# Mutating a nanobody against a Pseudonocardiales cupin

The target was a cupin from Pseudonocardiales.

Target sequence: MYTVTTDDQSQQQVDALPAEALAPFAEARATLEVAPWNGAPYHKHRPDSPMRALTFGPAGQGDIVYLILDDRRRVDMLVVVWLS

Starting nanobody, numbered sequentially along the chain: QVQLVESGGGLVQAGGSLRLSCAASGRTSSILLMGWFRQAPGKERDIVAAININSGTAYYADSVKGRFTISRDNAKNTVYLQMNSLKPEDTAVYYCNALLPGSGGRRLEESWGQGTQVTVSS

Predicted starting complex, target first:
């Protein structure tokens, strides 16, 4: 499993998620722990890039932009947004 | 809404150093993340380093960690990439990127600079 981390900024974005986003976010975070390469490449033209995005929420309202550090088995969440 | 202007590229011998700058203007208070990407000949653009603007936390691709440092000067709306111990493999066009909240139903949007050439000779 991968260790999923935040910084102070991305954690504030997580803390600001509305109640309806919390369960979908928990599911997305669990996906990053188990299978971080299942997210889409952030830039479609670089499918093997470690910079990726995972869309979450039942209507695709949220995105996590993250960086995979495979040699450290770590995922750094850079940006978390939810479009209400 | 955000314009990015890179500078500092050039020709340098292997083992040398360069410092790239990216000055942002326009709607800069909305920027969430800035980063540097590079595109080597015959390849697609890929991540080098990124920095969360408000926290100042830096992130690096494995190929440059320990050699490159990204930093910011929020008073100048400028991000820097200090590149040390340069190798011929670092030869590429380096692009500045900014990630912002989107508009018109989009969650996120990006702005890109024009690119600056870095050439490392052996």
């Amino acid at each position: 499993m991968y260790t999923v981390t935040t910084d102070d900024q991305s954690q504030q974005q997580v803390d600001a998620l509305p109640a309806e986003a919390l369960a979908p976010f928990a599911e997305a975070r669990a996906t990053l722990e188990v299978a971080p390469w299942n997210g889409a490449p952030y830039h479609k033209h670089r499918p093997d890039s470690p910079m990726r995005a995972l869309t979450f929420g039942p209507a695709g309202q949220g995105d996590i932009v993250y960086l995979i550090l495979d040699d450290r088995r770590r995922v750094d969440m850079l940006v978390v947004v939810w479009l209400s | 809404q955000v314009q990015l202007v890179e500078s500092g590229g050039g020709l340098v011998q292997a083992g040398g150093s360069l410092r790239l700058s990216c000055a942002a203007s326009g709607r800069t208070s909305s920027i969430l993340l800035m980063g540097w990407f590079r595109q080597a000949p015959g390849k697609e653009r890929d991540i080098v380093a990124a920095i969360n603007i408000n926290s100042g936390t830096a992130y690096y691709a494995d190929s440059v960690k320990g050699r490159f440092t990204i930093s910011r000067d929020n008073a100048k709306n400028t991000v820097y990439l200090q590149m040390n111990s340069l190798k011929p493999e670092d030869t590429a066009v380096y692009y500045c990127n900014a990630l912002l909240p989107g508009s018109g139903g989009r969650r996120l949007e990006e702005s890109w600079g024009q690119g600056t050439q870095v050439t490392v000779s052996s």

Every structure here was modelled, and every statement about binding is a prediction drawn from those models, not a measurement.

## Step 1: L99W

L99W, in the nanobody's CDR3, made it far less likely to bind, by the model. The leucine had rested against target V79, whereas with tryptophan the complex could not be placed reliably. The indole was probably too large for the space. The starting design remained the reference.

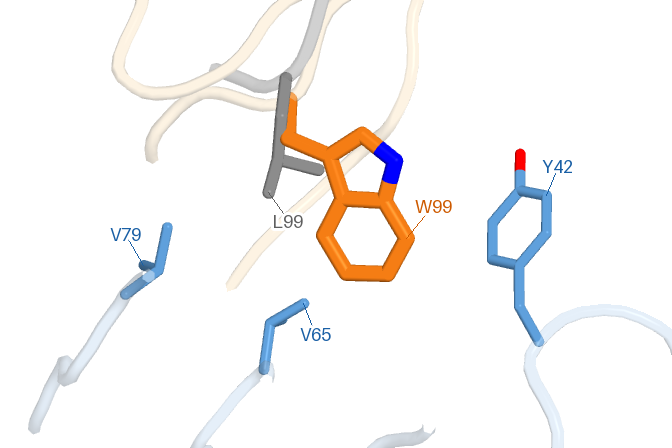
L99W near target Y42, V65 and V79, with the old side chain in gray, the new in orange and target residues in blue. Only one of the repeated predictions is pictured each time, with dashes for its possible hydrogen bonds; a bond that most other predictions lack is treated as absent in the text.

## Step 2: N54S and E110D

N54S in CDR2 and E110D in CDR3 together came out ahead in the prediction and became the reference. Serine preserved the backbone hydrogen bond to target Q9. The shorter acid at 110 hydrogen-bonded to target Y42 instead of H43, and binder L99 also reached Y42. Better engagement of that tyrosine may have helped, though the mutations were not separated.

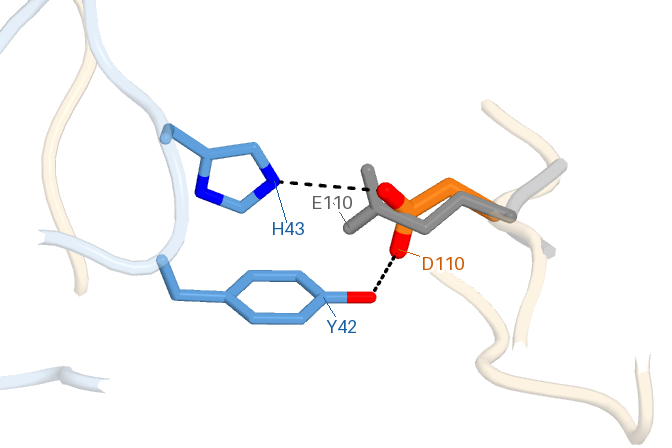
E110D beside target Y42 and H43.

## Step 3: L32V and S54N

Combining L32V in CDR1 with S54N put the design far behind in the prediction. Both positions had bonded through their backbones to target Q9, and the variant gave no dependable arrangement to compare. Since asparagine had been accommodated at the start, the branched valine may have disturbed CDR1, but that is uncertain.

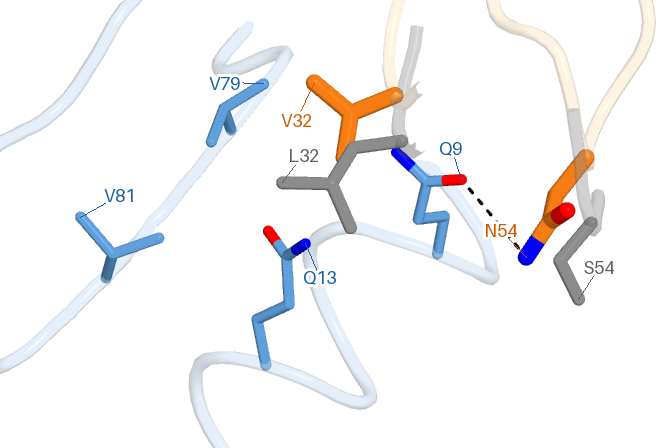
L32V and S54N with target Q9, Q13, V79 and V81.

## Step 4: A58G

A58G in CDR2 left the prediction essentially level. Neither alanine nor glycine made lasting contact with the target, so the methyl group seemed dispensable. The step 2 design stayed the reference.

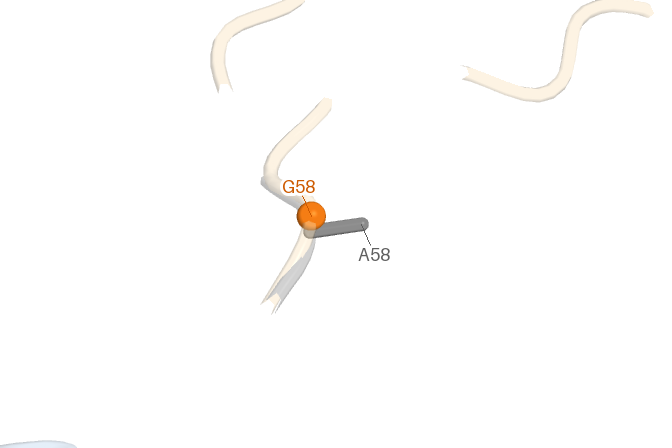
A58G, with no target residue near enough to show.

## Step 5: S55G and D110E

With S55G and D110E, the model judged binding far less likely. Binder S55 had hydrogen-bonded to target D7 and, through its backbone, to Q9; glycine held neither. Glutamate at 110 only grazed target Y42, and the nanobody shifted on the target. Loosening both sites at once plausibly let it move.

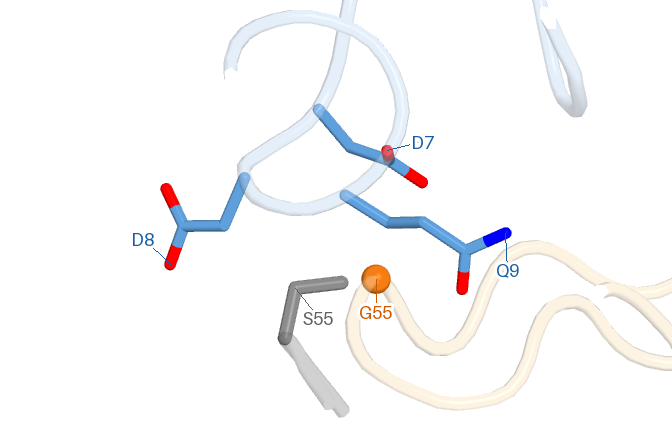
S55G beside target D7, D8 and Q9.

## Step 6: Y59D and D110F

Y59D with D110F fell far behind in the prediction. Binder Y59 had hydrogen-bonded to target D7 and lain against D76 and L78. Aspartate lost that bond and brought a negative charge close to target D76, while phenylalanine at 110 touched target Y42 without hydrogen-bonding to it. Either change could have been costly.

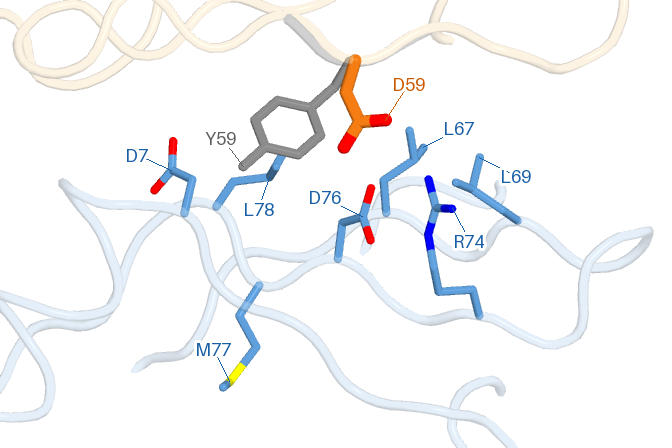
Y59D among target D7, L67, R74, D76 and L78.

## Step 7: L100Y

L100Y in CDR3 was more likely to bind, by the model, and was carried into the reference. Neither side chain made steady contact with the target, so the effect was presumably indirect, perhaps through loop shape. Binder F37 now met target Y42, binder N97 hydrogen-bonded to it, and binder L32 reached target V79. Binder D110 kept only its hydrogen bond to that tyrosine.

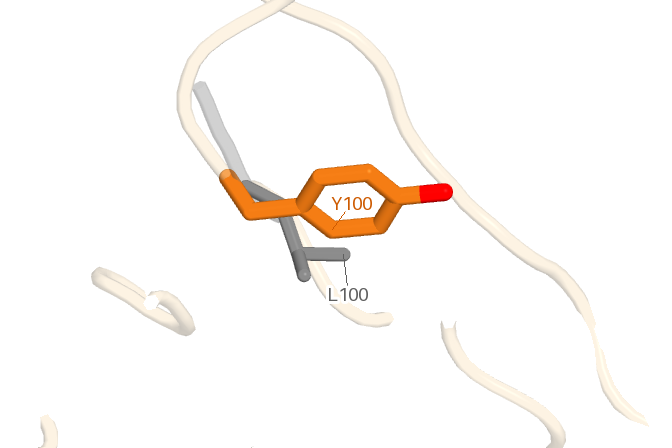
L100Y, with no target residue within drawing range.

## Step 8: L99N

L99N left the nanobody far behind the new reference in the prediction. Leucine had spanned target Y42 and V79, but asparagine reached only Y42, and binder D46 lost its hydrogen bond to target S49. As leucine and asparagine are similar in size, the result suggested that this spot needed a nonpolar side chain.

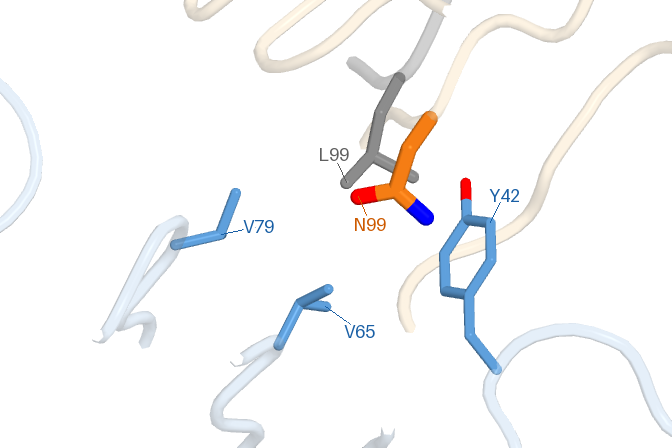
L99N near target Y42, V65 and V79.

## Step 9: L33I and D110Y

The model rated L33I with D110Y less likely to bind. Isoleucine in CDR1 retained leucine's contacts with target L78 and V79. Tyrosine at 110 leaned on target Y42 without the aspartate's hydrogen bond, and binder R107 drew away from target Q61, G62 and D63. The visible losses lay in CDR3, although a cost from L33I could not be excluded.

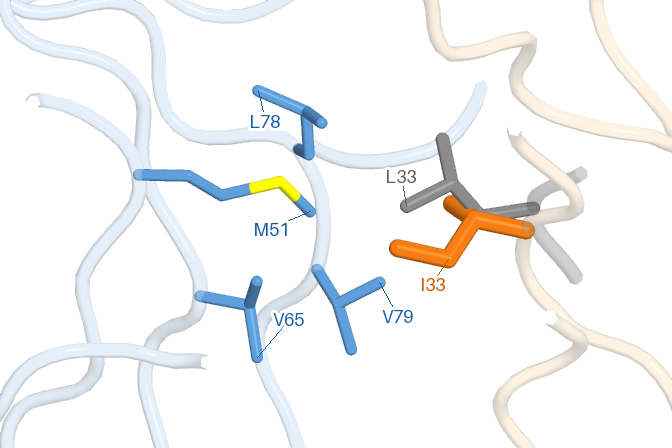
L33I with target M51, V65, L78 and V79.

## Step 10: L99G and L108I

L99G and L108I, both in CDR3, came out far behind in the prediction. Glycine gave up target V79 and scarcely reached Y42. Isoleucine at 108 stayed on target V81, exchanging V79 for Y42 and V65. Those new contacts apparently could not replace the hydrophobic bulk removed at 99.

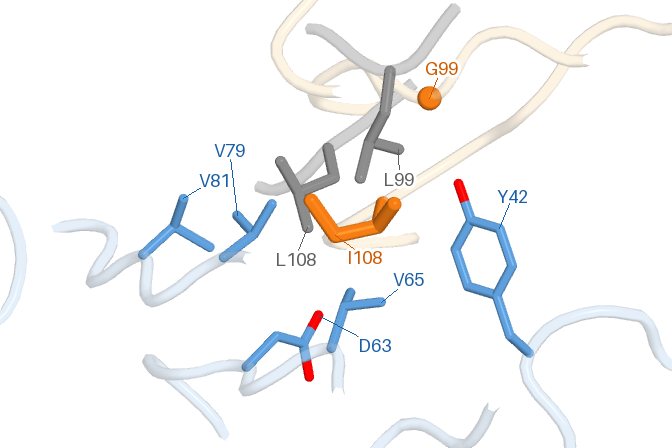
L108I and L99G among target Y42, D63, V65, V79 and V81.

## Step 11: S54N and D110E

S54N and D110E, which undid step 2, made binding less likely in the model. Asparagine kept the backbone bond to target Q9 but no longer nestled against it. Glutamate bonded to target H43 instead of Y42, and binder N97 also lost its bond to Y42. This again suggested a preference for engaging the tyrosine, without isolating either mutation.

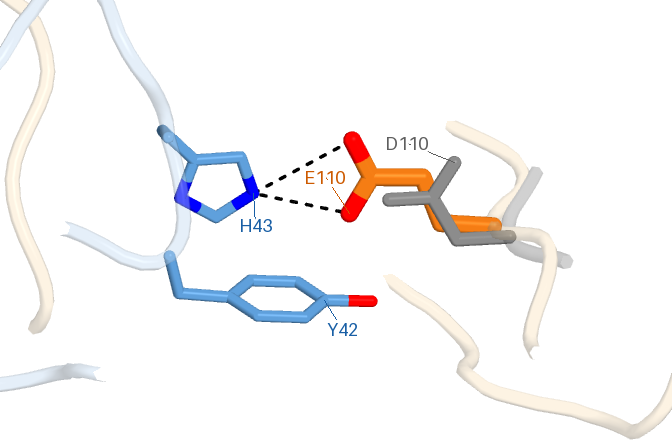
D110E beside target Y42 and H43.

## Step 12: S103L

S103L in CDR3 made no appreciable difference to the prediction and was not kept. Neither residue held on to the target. Small gains elsewhere, including binder L99 against target V65, came alongside binder R107's retreat from target Q61, G62 and D63.

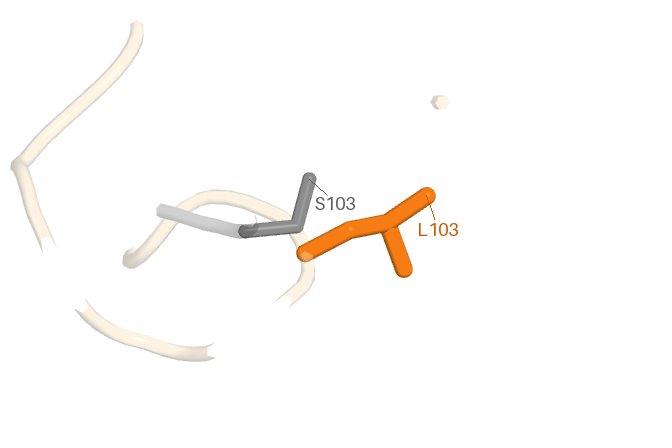
S103L, with no target residue close enough to appear.

## Step 13: T57H and L99F

A design carrying T57H and L99F was far less likely to bind, by the model. Threonine had hydrogen-bonded to target D7, and leucine had contacted target Y42 and V79. The new complex was too uncertain to interpret. Crowding by a ring at 99 would fit step 1, but the histidine may also have contributed.

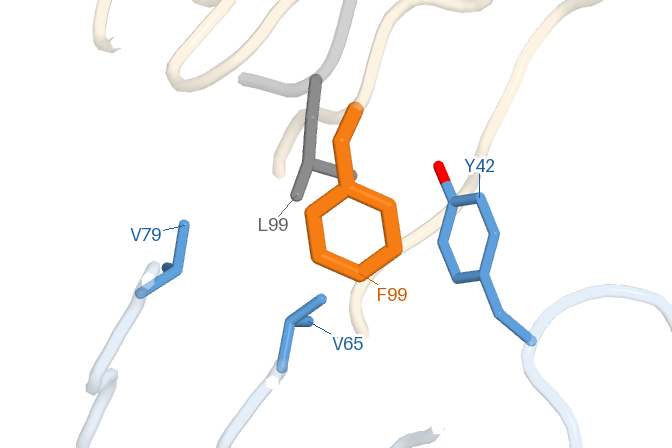
L99F near target Y42, V65 and V79.

## Step 14: A58G

A58G, now on the reference containing Y100, again came out about even in the prediction. Position 58 still made no lasting target contact. Binder N97 settled against target Y42, while binder R107 lost its bond to the target G60 backbone at little apparent cost. The step 7 design remained the reference.

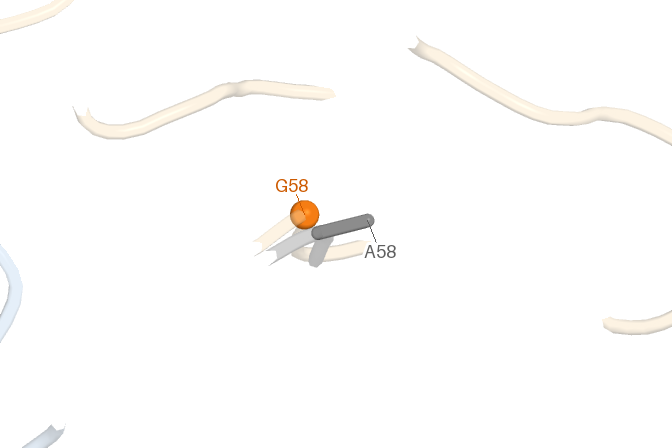
A58G, with no target residue in drawing range.

## Step 15: Y59I and D110L

The prediction placed Y59I with D110L far behind. Isoleucine kept target L78 but traded D76 for L67, and leucine at 110 touched target Y42 without a hydrogen bond. Binder L33 also lost target V79. Purely aliphatic side chains seemed a poor substitute at one or both positions.

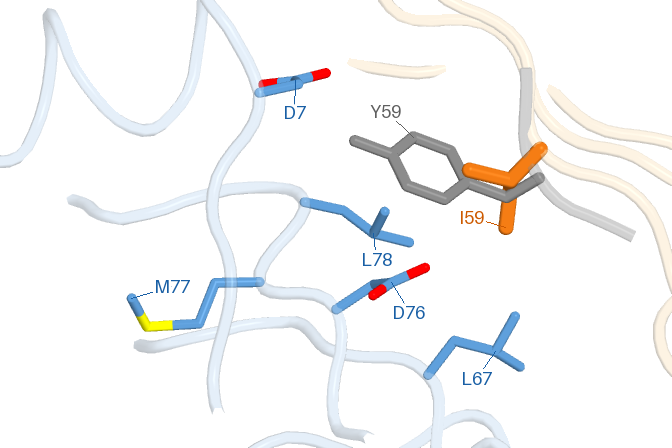
Y59I among target D7, L67, D76 and L78.

## Step 16: S55R and Y59S

S55R and Y59S together lowered the modelled likelihood of binding. Arginine kept the backbone bond to target Q9 and bonded to Q12, but gave up D7, as did binder N52. Serine at 59 hydrogen-bonded to target D76 yet no longer covered L78. The new polar contacts apparently did not repay those losses.

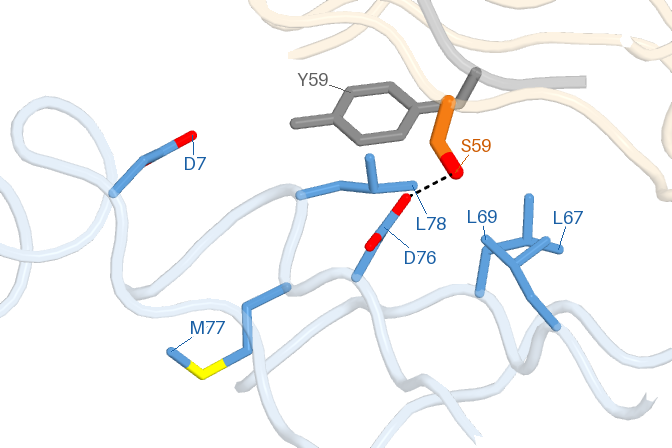
Y59S among target D7, L67, D76 and L78.

## Step 17: A58G and P101I

A58G with P101I came out ahead in the prediction and became the reference. Neither position made steady target contact before or after. Because A58G alone had been neutral on the same background, P101I was the likely cause, by itself or with the glycine. Removing proline may have relaxed CDR3, where binder N97 gained contact with target Y42 and binder L108 with target L83, but the contacts offered no clear explanation.

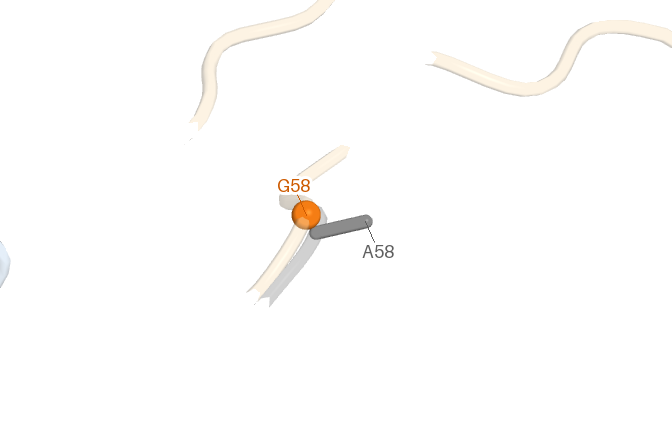
A58G, with no target residue near enough to draw.

## The final design and what the target wants

The step 17 design was the best overall, far more likely to bind than the start, by the model. It carried N54S, A58G, L100Y, P101I and E110D.

Final sequence: QVQLVESGGGLVQAGGSLRLSCAASGRTSSILLMGWFRQAPGKERDIVAAINISSGTGYYADSVKGRFTISRDNAKNTVYLQMNSLKPEDTAVYYCNALYIGSGGRRLEDSWGQGTQVTVSS

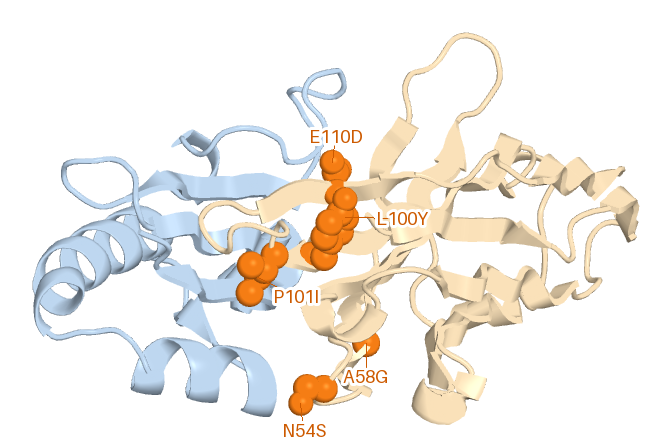
The final complex, with the target pale blue, the nanobody pale orange and side chains that differ from the start as orange spheres.

The predictions favored aliphatic side chains against the target strand bearing L78, V79 and V81, supplied by binder L32, L33, L99 and L108. The evidence was strongest for leucine at 99, where every design with an aromatic, asparagine or glycine fell far behind.

Around target D7 and Q9 they favored small polar residues, binder N52, S54, S55 and T57, with binder Y59 offering both a hydrogen bond to D7 and a ring against target L78. Framework contacts, including the salt bridge from binder D46 to target R46, were present at both start and finish but never tested by mutation.

Target Y42 ended up surrounded by binder F37, N97 and L99. Aspartate was favored at binder position 110, though it was never changed alone and made no steady contact in the final model. Binder Y100 and probably I101 appeared to help indirectly.

By these predictions, a binder should avoid changing the size or polarity of L99, giving up hydrogen bonds to target D7 or Y42, or placing an acid beside target D76.